Side-chain edits in a minibinder against the ribonuclease P protein component

The target was the ribonuclease P protein component from Betaproteobacteria.

Target sequence: MINSKNFSNSYAKEKRIIKKKDFSAILRLRPIHKTSHFYLYIRSNKFGKNRFGIIVSKRFAPRSVTRSTIKRIARELFRHSYFFPYIDCVVRLYKPINIKSDPAITTMLKHLLRSELRELLKINDLINKITVNFNYITKN

Starting binder sequence: DEDEEKAKKAVEKMLKAMAENGISPEVVEKFRKIGEENAAFALVLIMRYLHKLAKKGLATEAFKKVSAIYQGHLQ

Computed backbone of the complex, before any changes:
């Protein structure tokens, strides 16, 4: 039975940005949102599907478990979202994750990461907020 | 770079269509400024903004024309 959130990462392969040139192109754009540790990049795409990319370097997240956890959470949150029109979306860790606790840190870190990534990836709410004061339309 | 220039041309066409179809100059200029910084994102914002209005029965001609420009851009 495939009912785990972990299996969403393997089933979302066709929704991943794979080509290096596609990553390079979107990273040259101005990020549209910034949280404590992550940038969000968005652009239009012509591939007839939403695509997701994530950049988590060893420099900013030295532990493999941390990088895996960030990628898994971010991909799950993106997979459950509907977007119009189709987009390319990249999440980039831009500064070190500094958590000083040892034995409890993995649980607390996971909660902090999920909370931050959920806020970052409320893309529809973020975009709507950008245009919330655009109320100058004509009558029909 | 060619992709961003193509996106800028599409944004300019969309802004013209919006102005000609009843979208206020203030809103058009706000999207123009966004498009100058990130045209590929501005295309997404314009499409979403007009789609939301069209779902309420507002700005339907603007959305129709902008949608045609967007589809042509995807070619």
């Amino acid at each position: 039975m495939i009912n785990s959130k972990n299996f969403s990462n393997s089933y979302a392969k066709e929704k991943r940005i794979i080509k290096k040139k596609d990553f390079s192109a979107i990273l040259r754009l101005r990020p549209i949102h910034k949280t404590s540790h992550f940038y969000l990049y968005i652009r239009s795409n012509k591939f007839g599907k939403n695509r997701f990319g994530i950049i988590v370097s060893k420099r900013f997240a030295p532990r493999s478990v941390t990088r895996s956890t960030i990628k898994r959470i971010a991909r799950e949150l993106f997979r459950h979202s509907y977007f119009f029109p189709y987009i390319d979306c990249v999440v980039r860790l831009y500064k070190p994750i500094n958590i000083k606790s040892d034995p409890a840190i993995t649980t607390m870190l996971k909660h902090l990461l999920r909370s931050e990534l959920r806020e970052l990836l409320k893309i529809n709410d973020l975009i709507n907020k950008i245009t919330v004061n655009f109320n100058y339309i004509t009558k029909n | 770079d060619e992709d961003e220039e193509k996106a800028k041309k599409a944004v300019e066409k969309m802004l013209k269509a919006m102005a000609e179809n009843g979208i206020s100059p203030e809103v058009v200029e706000k999207f123009r400024k966004i498009g100058e910084e990130n045209a590929a994102f501005a295309l997404v914002l314009i499409m979403r903004y007009l789609h939301k209005l069209a779902k309420k029965g507002l700005a339907t001609e603007a959305f129709k024309k902008v949608s045609a420009i967007y589809q042509g851009h995807l070619q």

All structures and effects described here are model-based predictions, and none has been tested experimentally.

Round 1 combined G22L, in a binder loop, with V27T in helix 2, and predicted affinity increased. Thr27 kept valine's packing against target Phe134 and added a hydrogen bond to the Asn135 backbone, as its similar shape and extra hydroxyl allow. Leu22 lost glycine's backbone hydrogen bond to target Thr138 and only grazed Tyr136 and Ile137, while binder Leu58 gained contact with Tyr136. Neither edit could be credited alone, and both entered the working design.

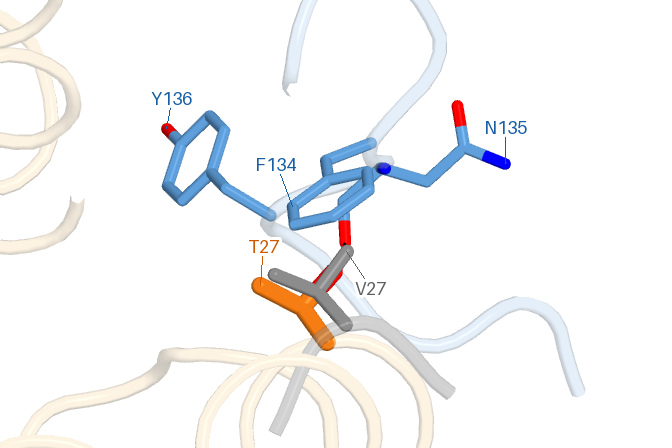
V27T, with the old side chain in gray, the new one in orange, and target Phe134, Asn135 and Tyr136 in blue. In every panel, a dashed line is a polar contact in that particular model; the discussion ignores those that don't recur across predictions.

In round 2, the helix 3 edits L45Y and R48K were predicted to impair binding severely. Leu45 had rested on target Ile127, while Arg48 had packed against Phe84 and Ile127 and hydrogen bonded to Asn124 and the Phe84 backbone. The variant could not be placed reliably on the target, so crowding by tyrosine and loss of arginine's bonds were only possible explanations. Both edits were dropped.

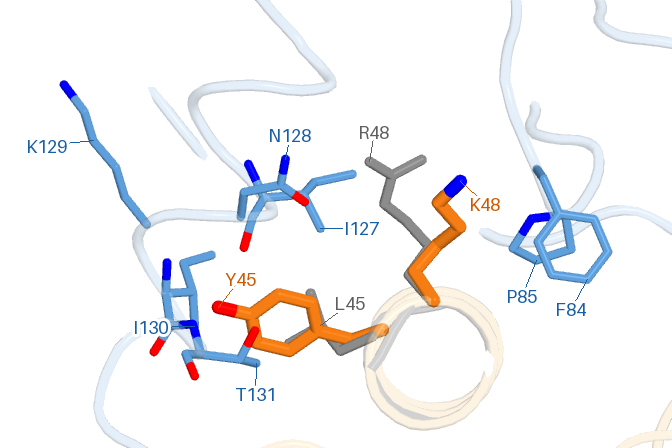
L45Y and R48K laid onto the earlier design's pose, near target Phe84, Pro85, Ile127 and Ile130.

Round 3 tried L45V and R48N at the same positions, a pair predicted to improve binding. The smaller Val45 still reached target Ile127. Asn48 kept the hydrogen bonds to target Asn124 and the Phe84 backbone and packed against Phe83 and Ile127, while binder Val44 gained contact with target Ile42 and Phe83. Together, the shorter side chains may have let helix 3 fit more closely. Both were carried forward.

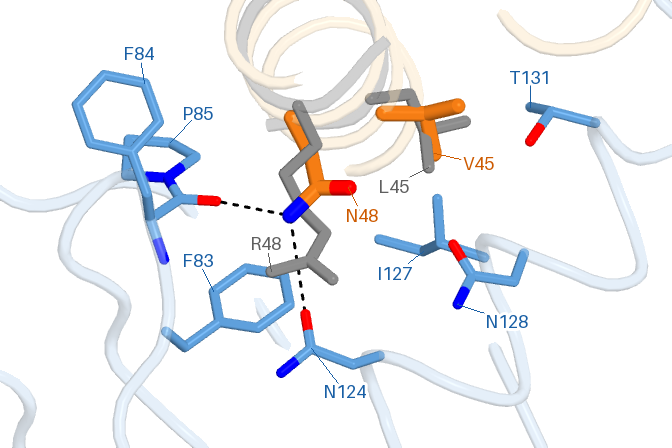
L45V and R48N beside target Phe83, Phe84, Asn124 and Ile127.

Y49W and H51R, both in helix 3, were predicted to be neutral in round 4. Trp49 retained tyrosine's contacts with target Thr131 and Phe134 and also reached Asn135, and Arg51 lay against Phe84 as histidine had. Binder Val44 and Asn48 lost contact with target Phe83, perhaps offsetting any gain. The working design stayed unchanged.

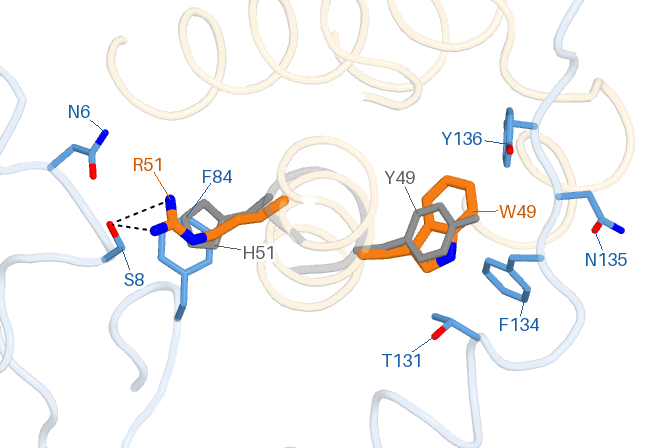
Y49W and H51R with target Phe84, Thr131, Phe134 and Asn135.

Round 5 introduced L43E and H51I into helix 3, and predicted affinity decreased. Glu43 hydrogen bonded to target Ser44, which leucine had only brushed, and Ile51 stayed against Phe84. However, binder Asn38 lost its bond to the target Arg30 backbone, and binder Lys6 came near the like-charged target Lys46. These costs may have outweighed the gains, including a salt bridge from binder Asp3 to that lysine. Neither edit was kept.

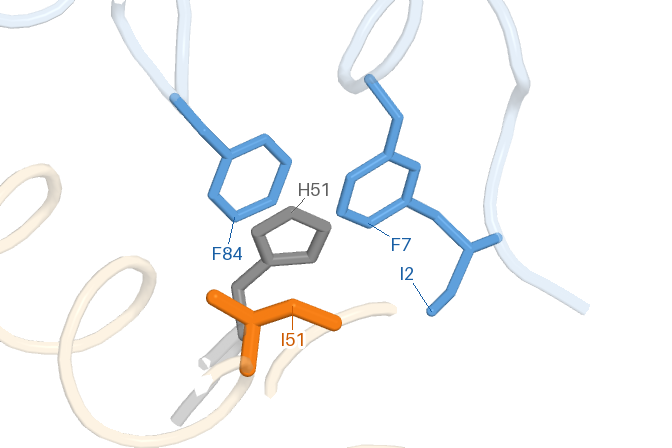
H51I with target Ile2, Phe7 and Phe84.

The lone helix 2 edit F31Y was predicted to diminish binding in round 6. Phe31 had packed against target Phe134, whereas Tyr31 met Thr131 instead. Binder Thr27 and Lys30 also lost contact with Phe134, although Leu53 gained it. The added hydroxyl apparently disturbed the way helix 2 cradled this target ring, and Phe31 was retained.

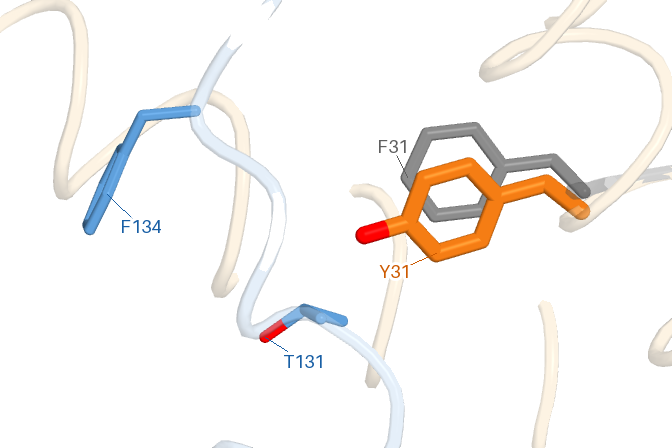
F31Y beside target Thr131 and Phe134.

In round 7, V45Y in helix 3 was predicted to be strongly deleterious. Valine had sat against target Ile127, and with tyrosine no dependable binding arrangement emerged. This suggested too little room for a large, polar-tipped ring, and that tyrosine alone could have accounted for round 2. Val45 stayed.

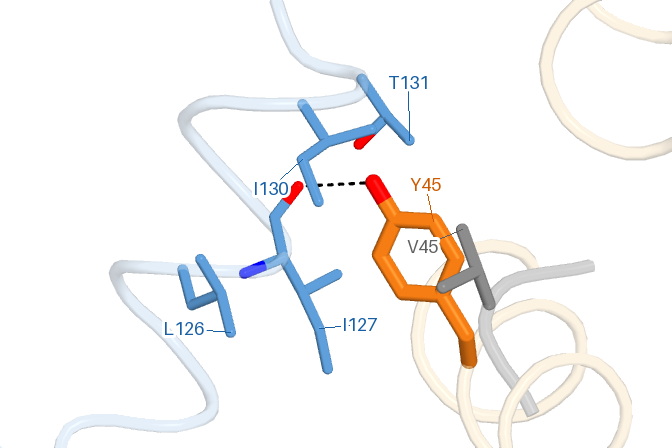
V45Y with target Leu126, Ile127, Ile130 and Thr131.

Round 8 paired F41N in helix 3 with L74T in helix 4, and predicted affinity decreased sharply. Phe41 had covered target Ile32, Ile127 and Ile130, and Leu74 had leaned on Asn45 and Lys46. The variant's placement was too uncertain to read new contacts. A small polar amide would suit that isoleucine patch poorly, though its effect was not separated from that of L74T. Both were discarded.

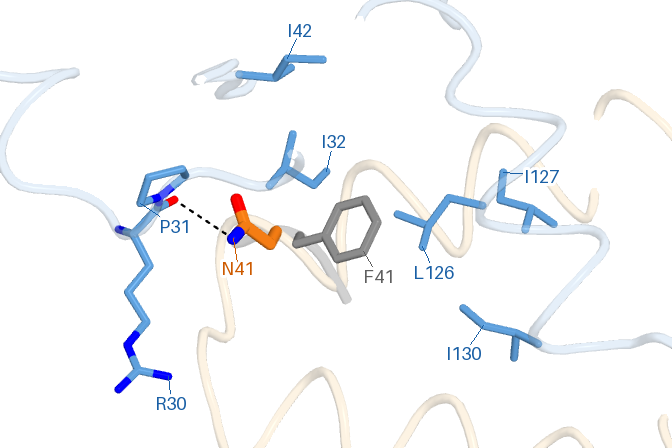
F41N among target Ile32, Ile42, Ile127 and Ile130.

Y49N in helix 3 and L74N in helix 4 were predicted to impair binding in round 9. Asn49 exchanged tyrosine's packing against target Thr131 and Phe134 for a hydrogen bond to the Ile127 backbone, and Asn74 touched Lys46 but no longer Asn45. The binder shifted, and its Thr27 lost hold of target Phe134 and Asn135. Removing the ring may have loosened this side of the interface. The pair was not kept.

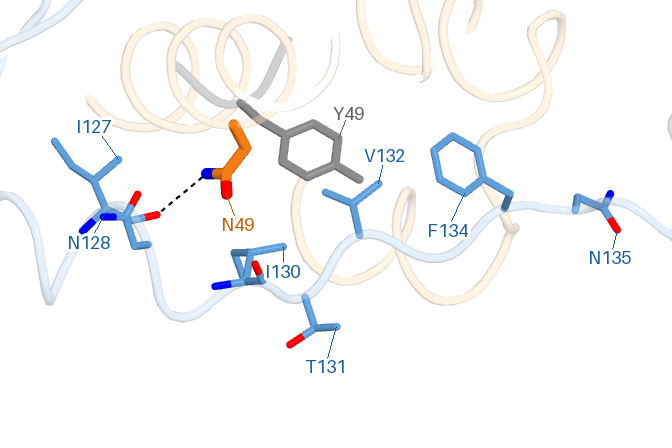
Y49N near target Ile127, Thr131 and Phe134.

Round 10 brought D3W in helix 1 and M47K in helix 3, which were predicted to diminish binding greatly. Trp3 gave up aspartate's salt bridge with target Arg28 and lay against Arg43 and Lys46. Lys47 kept methionine's partners, target Phe84 and Pro85, but put a charge beside these nonpolar residues. Either change could have been costly, particularly as both made the binder more positive near basic target residues. Asp3 and Met47 remained.

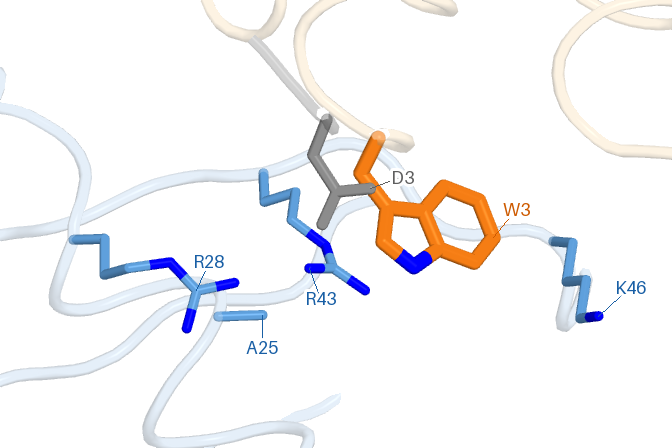
D3W with target Ala25, Arg28, Arg43 and Lys46.

With T27W in helix 2, predicted affinity decreased in round 11. Tryptophan spread across target Thr131, Phe134 and Tyr136 but lacked threonine's hydrogen bond to the Asn135 backbone. Binder Ser24 and Lys30 also lost their bonds to the target backbone, suggesting that the bulky ring displaced its neighbors. The working design kept Thr27.

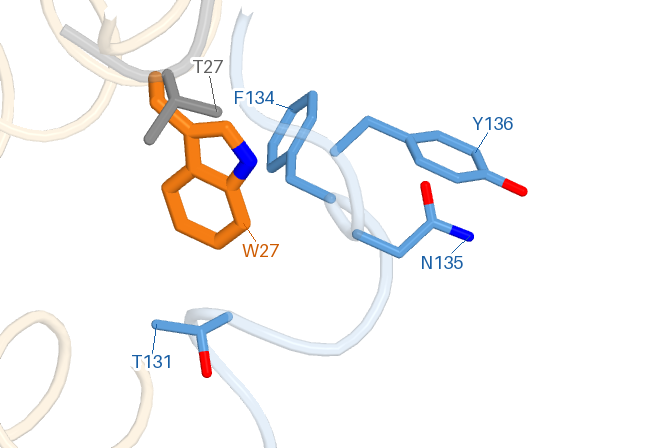
T27W beside target Thr131, Phe134, Asn135 and Tyr136.

Round 12 tested Y70H in helix 4, which was predicted to boost binding. Histidine preserved tyrosine's packing against target Ser44 and Pro85 and added a hydrogen bond to Ser44, while binder Val44 gained contact with target Arg43. The smaller ring probably placed a nitrogen within reach of the serine without sacrificing fit. His70 joined the working design.

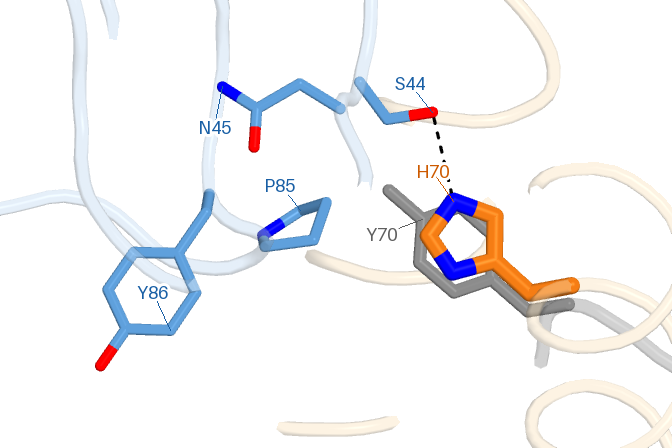
Y70H with target Ser44, Asn45, Pro85 and Tyr86.

In round 13, the loop edit L22W and the helix 3 edit N48Y left predicted affinity about the same. Trp22 rested on target Lys139, which leucine had hardly reached. Tyr48 packed more widely than asparagine and hydrogen bonded to target Asn124 and Asn128, but lost the bond to the Phe84 backbone. The exchange seemed roughly even, and neither edit was adopted.

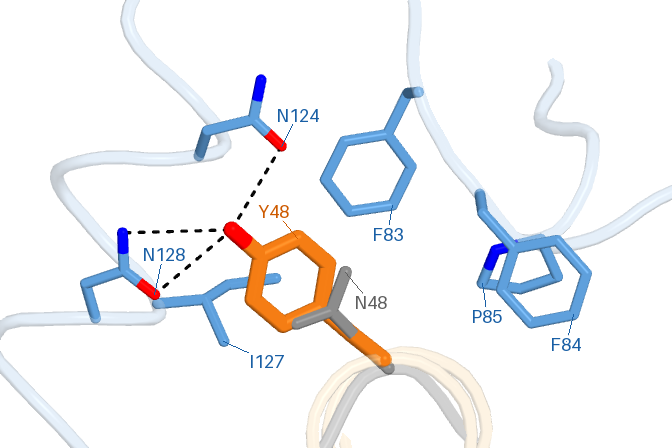
N48Y among target Phe83, Phe84, Asn124, Ile127 and Asn128.

L53A, in helix 3, was predicted to be neutral in round 14. Leucine had made no consistent contact with the target, whereas alanine touched target Tyr136. The position appeared to contribute little either way, and Leu53 stayed.

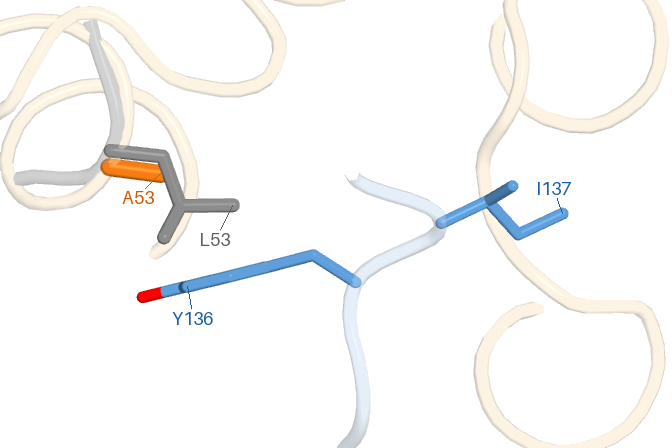
L53A near target Tyr136 and Ile137.

Round 15 combined T27Y and E37Q in helix 2, and the pair was predicted to be deleterious. Tyr27 kept contact with target Phe134 and added packing and hydrogen bonds at Asn135 and Tyr136. Gln37 hydrogen bonded to target Arg30, which glutamate had only skimmed. Binder Lys30 lost its bond to the target Asn133 backbone, as with Trp27, but the contacts otherwise did not explain the decline. Both edits were set aside.

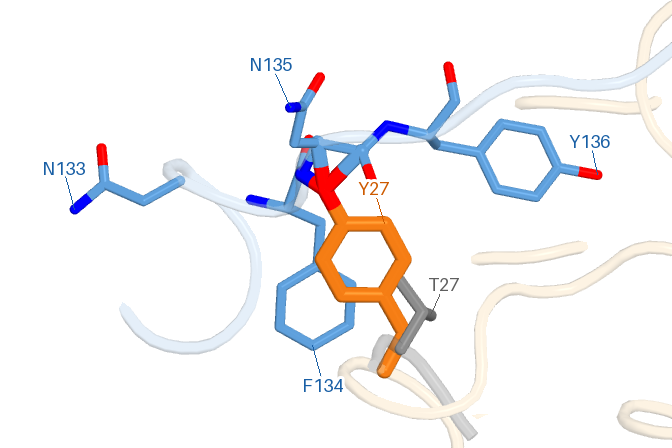
T27Y beside target Asn133, Phe134, Asn135 and Tyr136.

F41L in helix 3 made little difference to predicted affinity in round 16. Leucine held on to target Ile32 and Ile130 but lost Ile127, and binder Val45 switched from target Ile127 to Ile130. This patch seemed to need a hydrophobic side chain more than an aromatic ring specifically. Phe41 was retained.

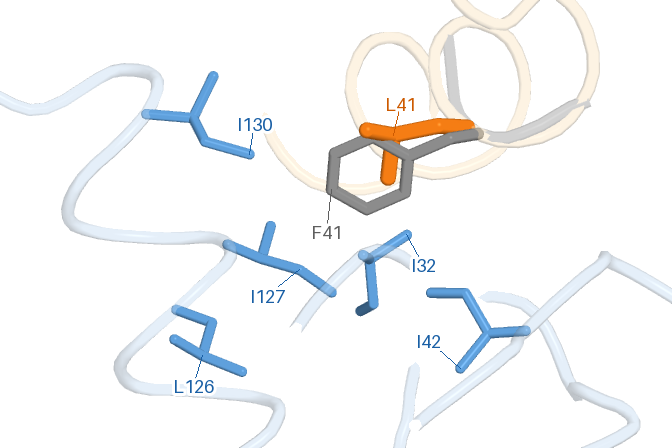
F41L among target Ile32, Ile42, Ile127 and Ile130.

In round 17, the loop edit L22E was predicted to be neutral. Leucine had made glancing contact with target Ile137 and Lys139, and glutamate was just as loosely associated with Tyr136 and Ile137. Tolerance of both a nonpolar and a charged side chain suggested a largely solvent-exposed position. Leu22 remained.

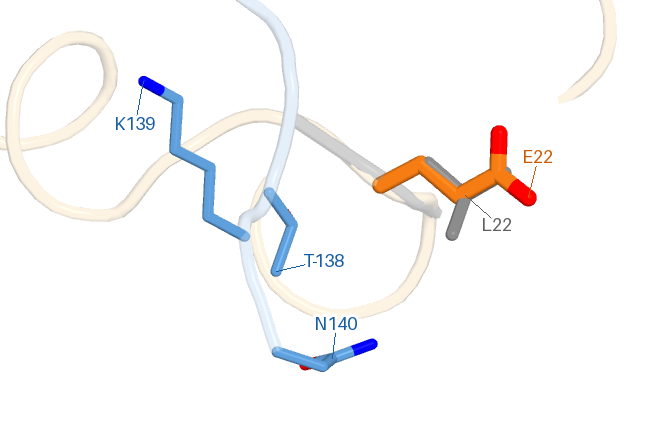
L22E with target Thr138, Lys139 and Asn140.

Round 18 joined L22W in the loop with A40W in helix 3, and predicted affinity decreased. Trp22 replaced leucine's light contacts with packing against target Asn140 and a backbone hydrogen bond to Thr138. Trp40 kept alanine's contact with target Leu29 and added Arg43. These gains did not explain the result, although the neutral outcome with L22W in round 13 cast suspicion on bulk at position 40. Neither edit was kept.

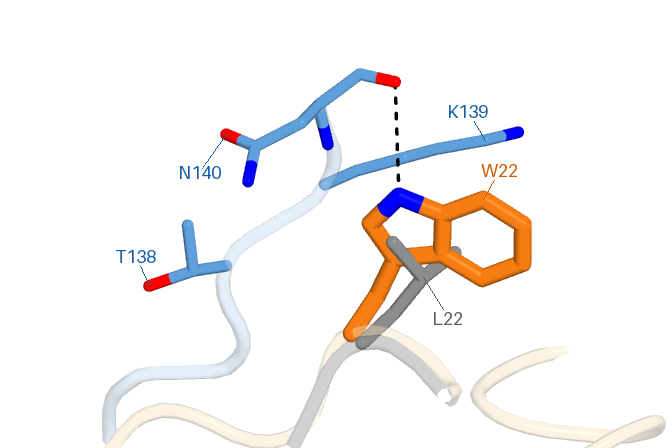
L22W near target Thr138, Lys139 and Asn140.

E37D in helix 2 and Y49W in helix 3 were predicted to leave binding essentially unchanged in round 19. Asp37 turned a marginal contact with target Arg30 into a salt bridge, and Trp49 again added Asn135 to tyrosine's partners, Thr131 and Phe134. Binder Lys30 lost its bond to the target Asn133 backbone, possibly cancelling the gains. The working design stayed as it was.

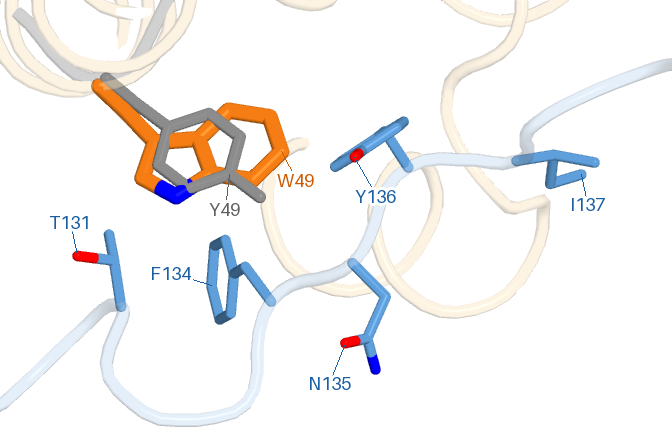
Y49W with target Thr131, Phe134, Asn135 and Tyr136.

The best design overall was the working design from round 12, carrying G22L, V27T, L45V, R48N and Y70H. It was predicted to bind far better than the starting design, and its interface was modelled with confidence.

Final binder sequence: DEDEEKAKKAVEKMLKAMAENLISPETVEKFRKIGEENAAFALVVIMNYLHKLAKKGLATEAFKKVSAIHQGHLQ

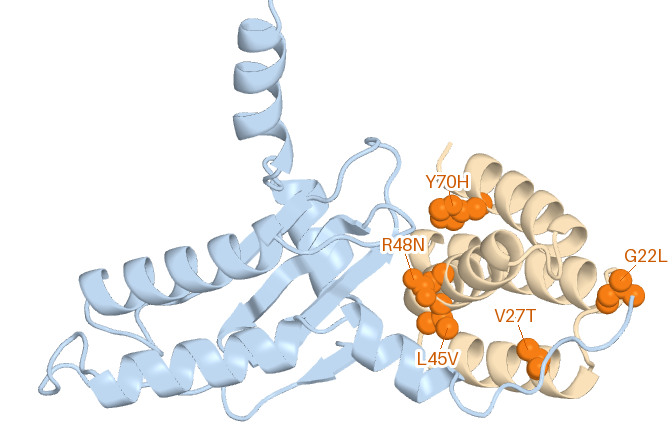
The whole final complex, with the target in pale blue, the binder in pale orange and the side chains that differ from the start as orange spheres.

Against this target, the predictions favor a binder whose helix 3 presents a closely fitting hydrophobic face. Position 41 takes phenylalanine or leucine against target Ile32 and Ile130, binder Val44 meets target Ile42 and Ile87, and position 45 suits a compact aliphatic residue against target Ile127. Binder Met47 covers target Phe84 and Pro85. At position 48, asparagine bonded to the target Phe84 backbone is favored alongside Val45, although tyrosine with other hydrogen bonds appears tolerated.

Around target Phe134, the predictions favor a small residue such as threonine at binder position 27, phenylalanine at 31, and tyrosine or tryptophan at 49. Elsewhere they favor His70 bonded to target Ser44 and, less certainly, an acidic residue at binder position 3 facing target Arg28. Binder positions 22 and 53 appear permissive.

The clearest things to avoid are tyrosine at 45 or 31 and large aromatic rings at 27. Paired edits also argue, with less certainty, against asparagine at 41 or 49, small polar residues at 74, tryptophan at 3 or 40, lysine at 47, and Glu43 combined with Ile51. Extra contacts alone often failed to raise predicted affinity, and the predictions instead favor modest side chains that preserve hydrophobic packing while keeping or adding a well-placed hydrogen bond.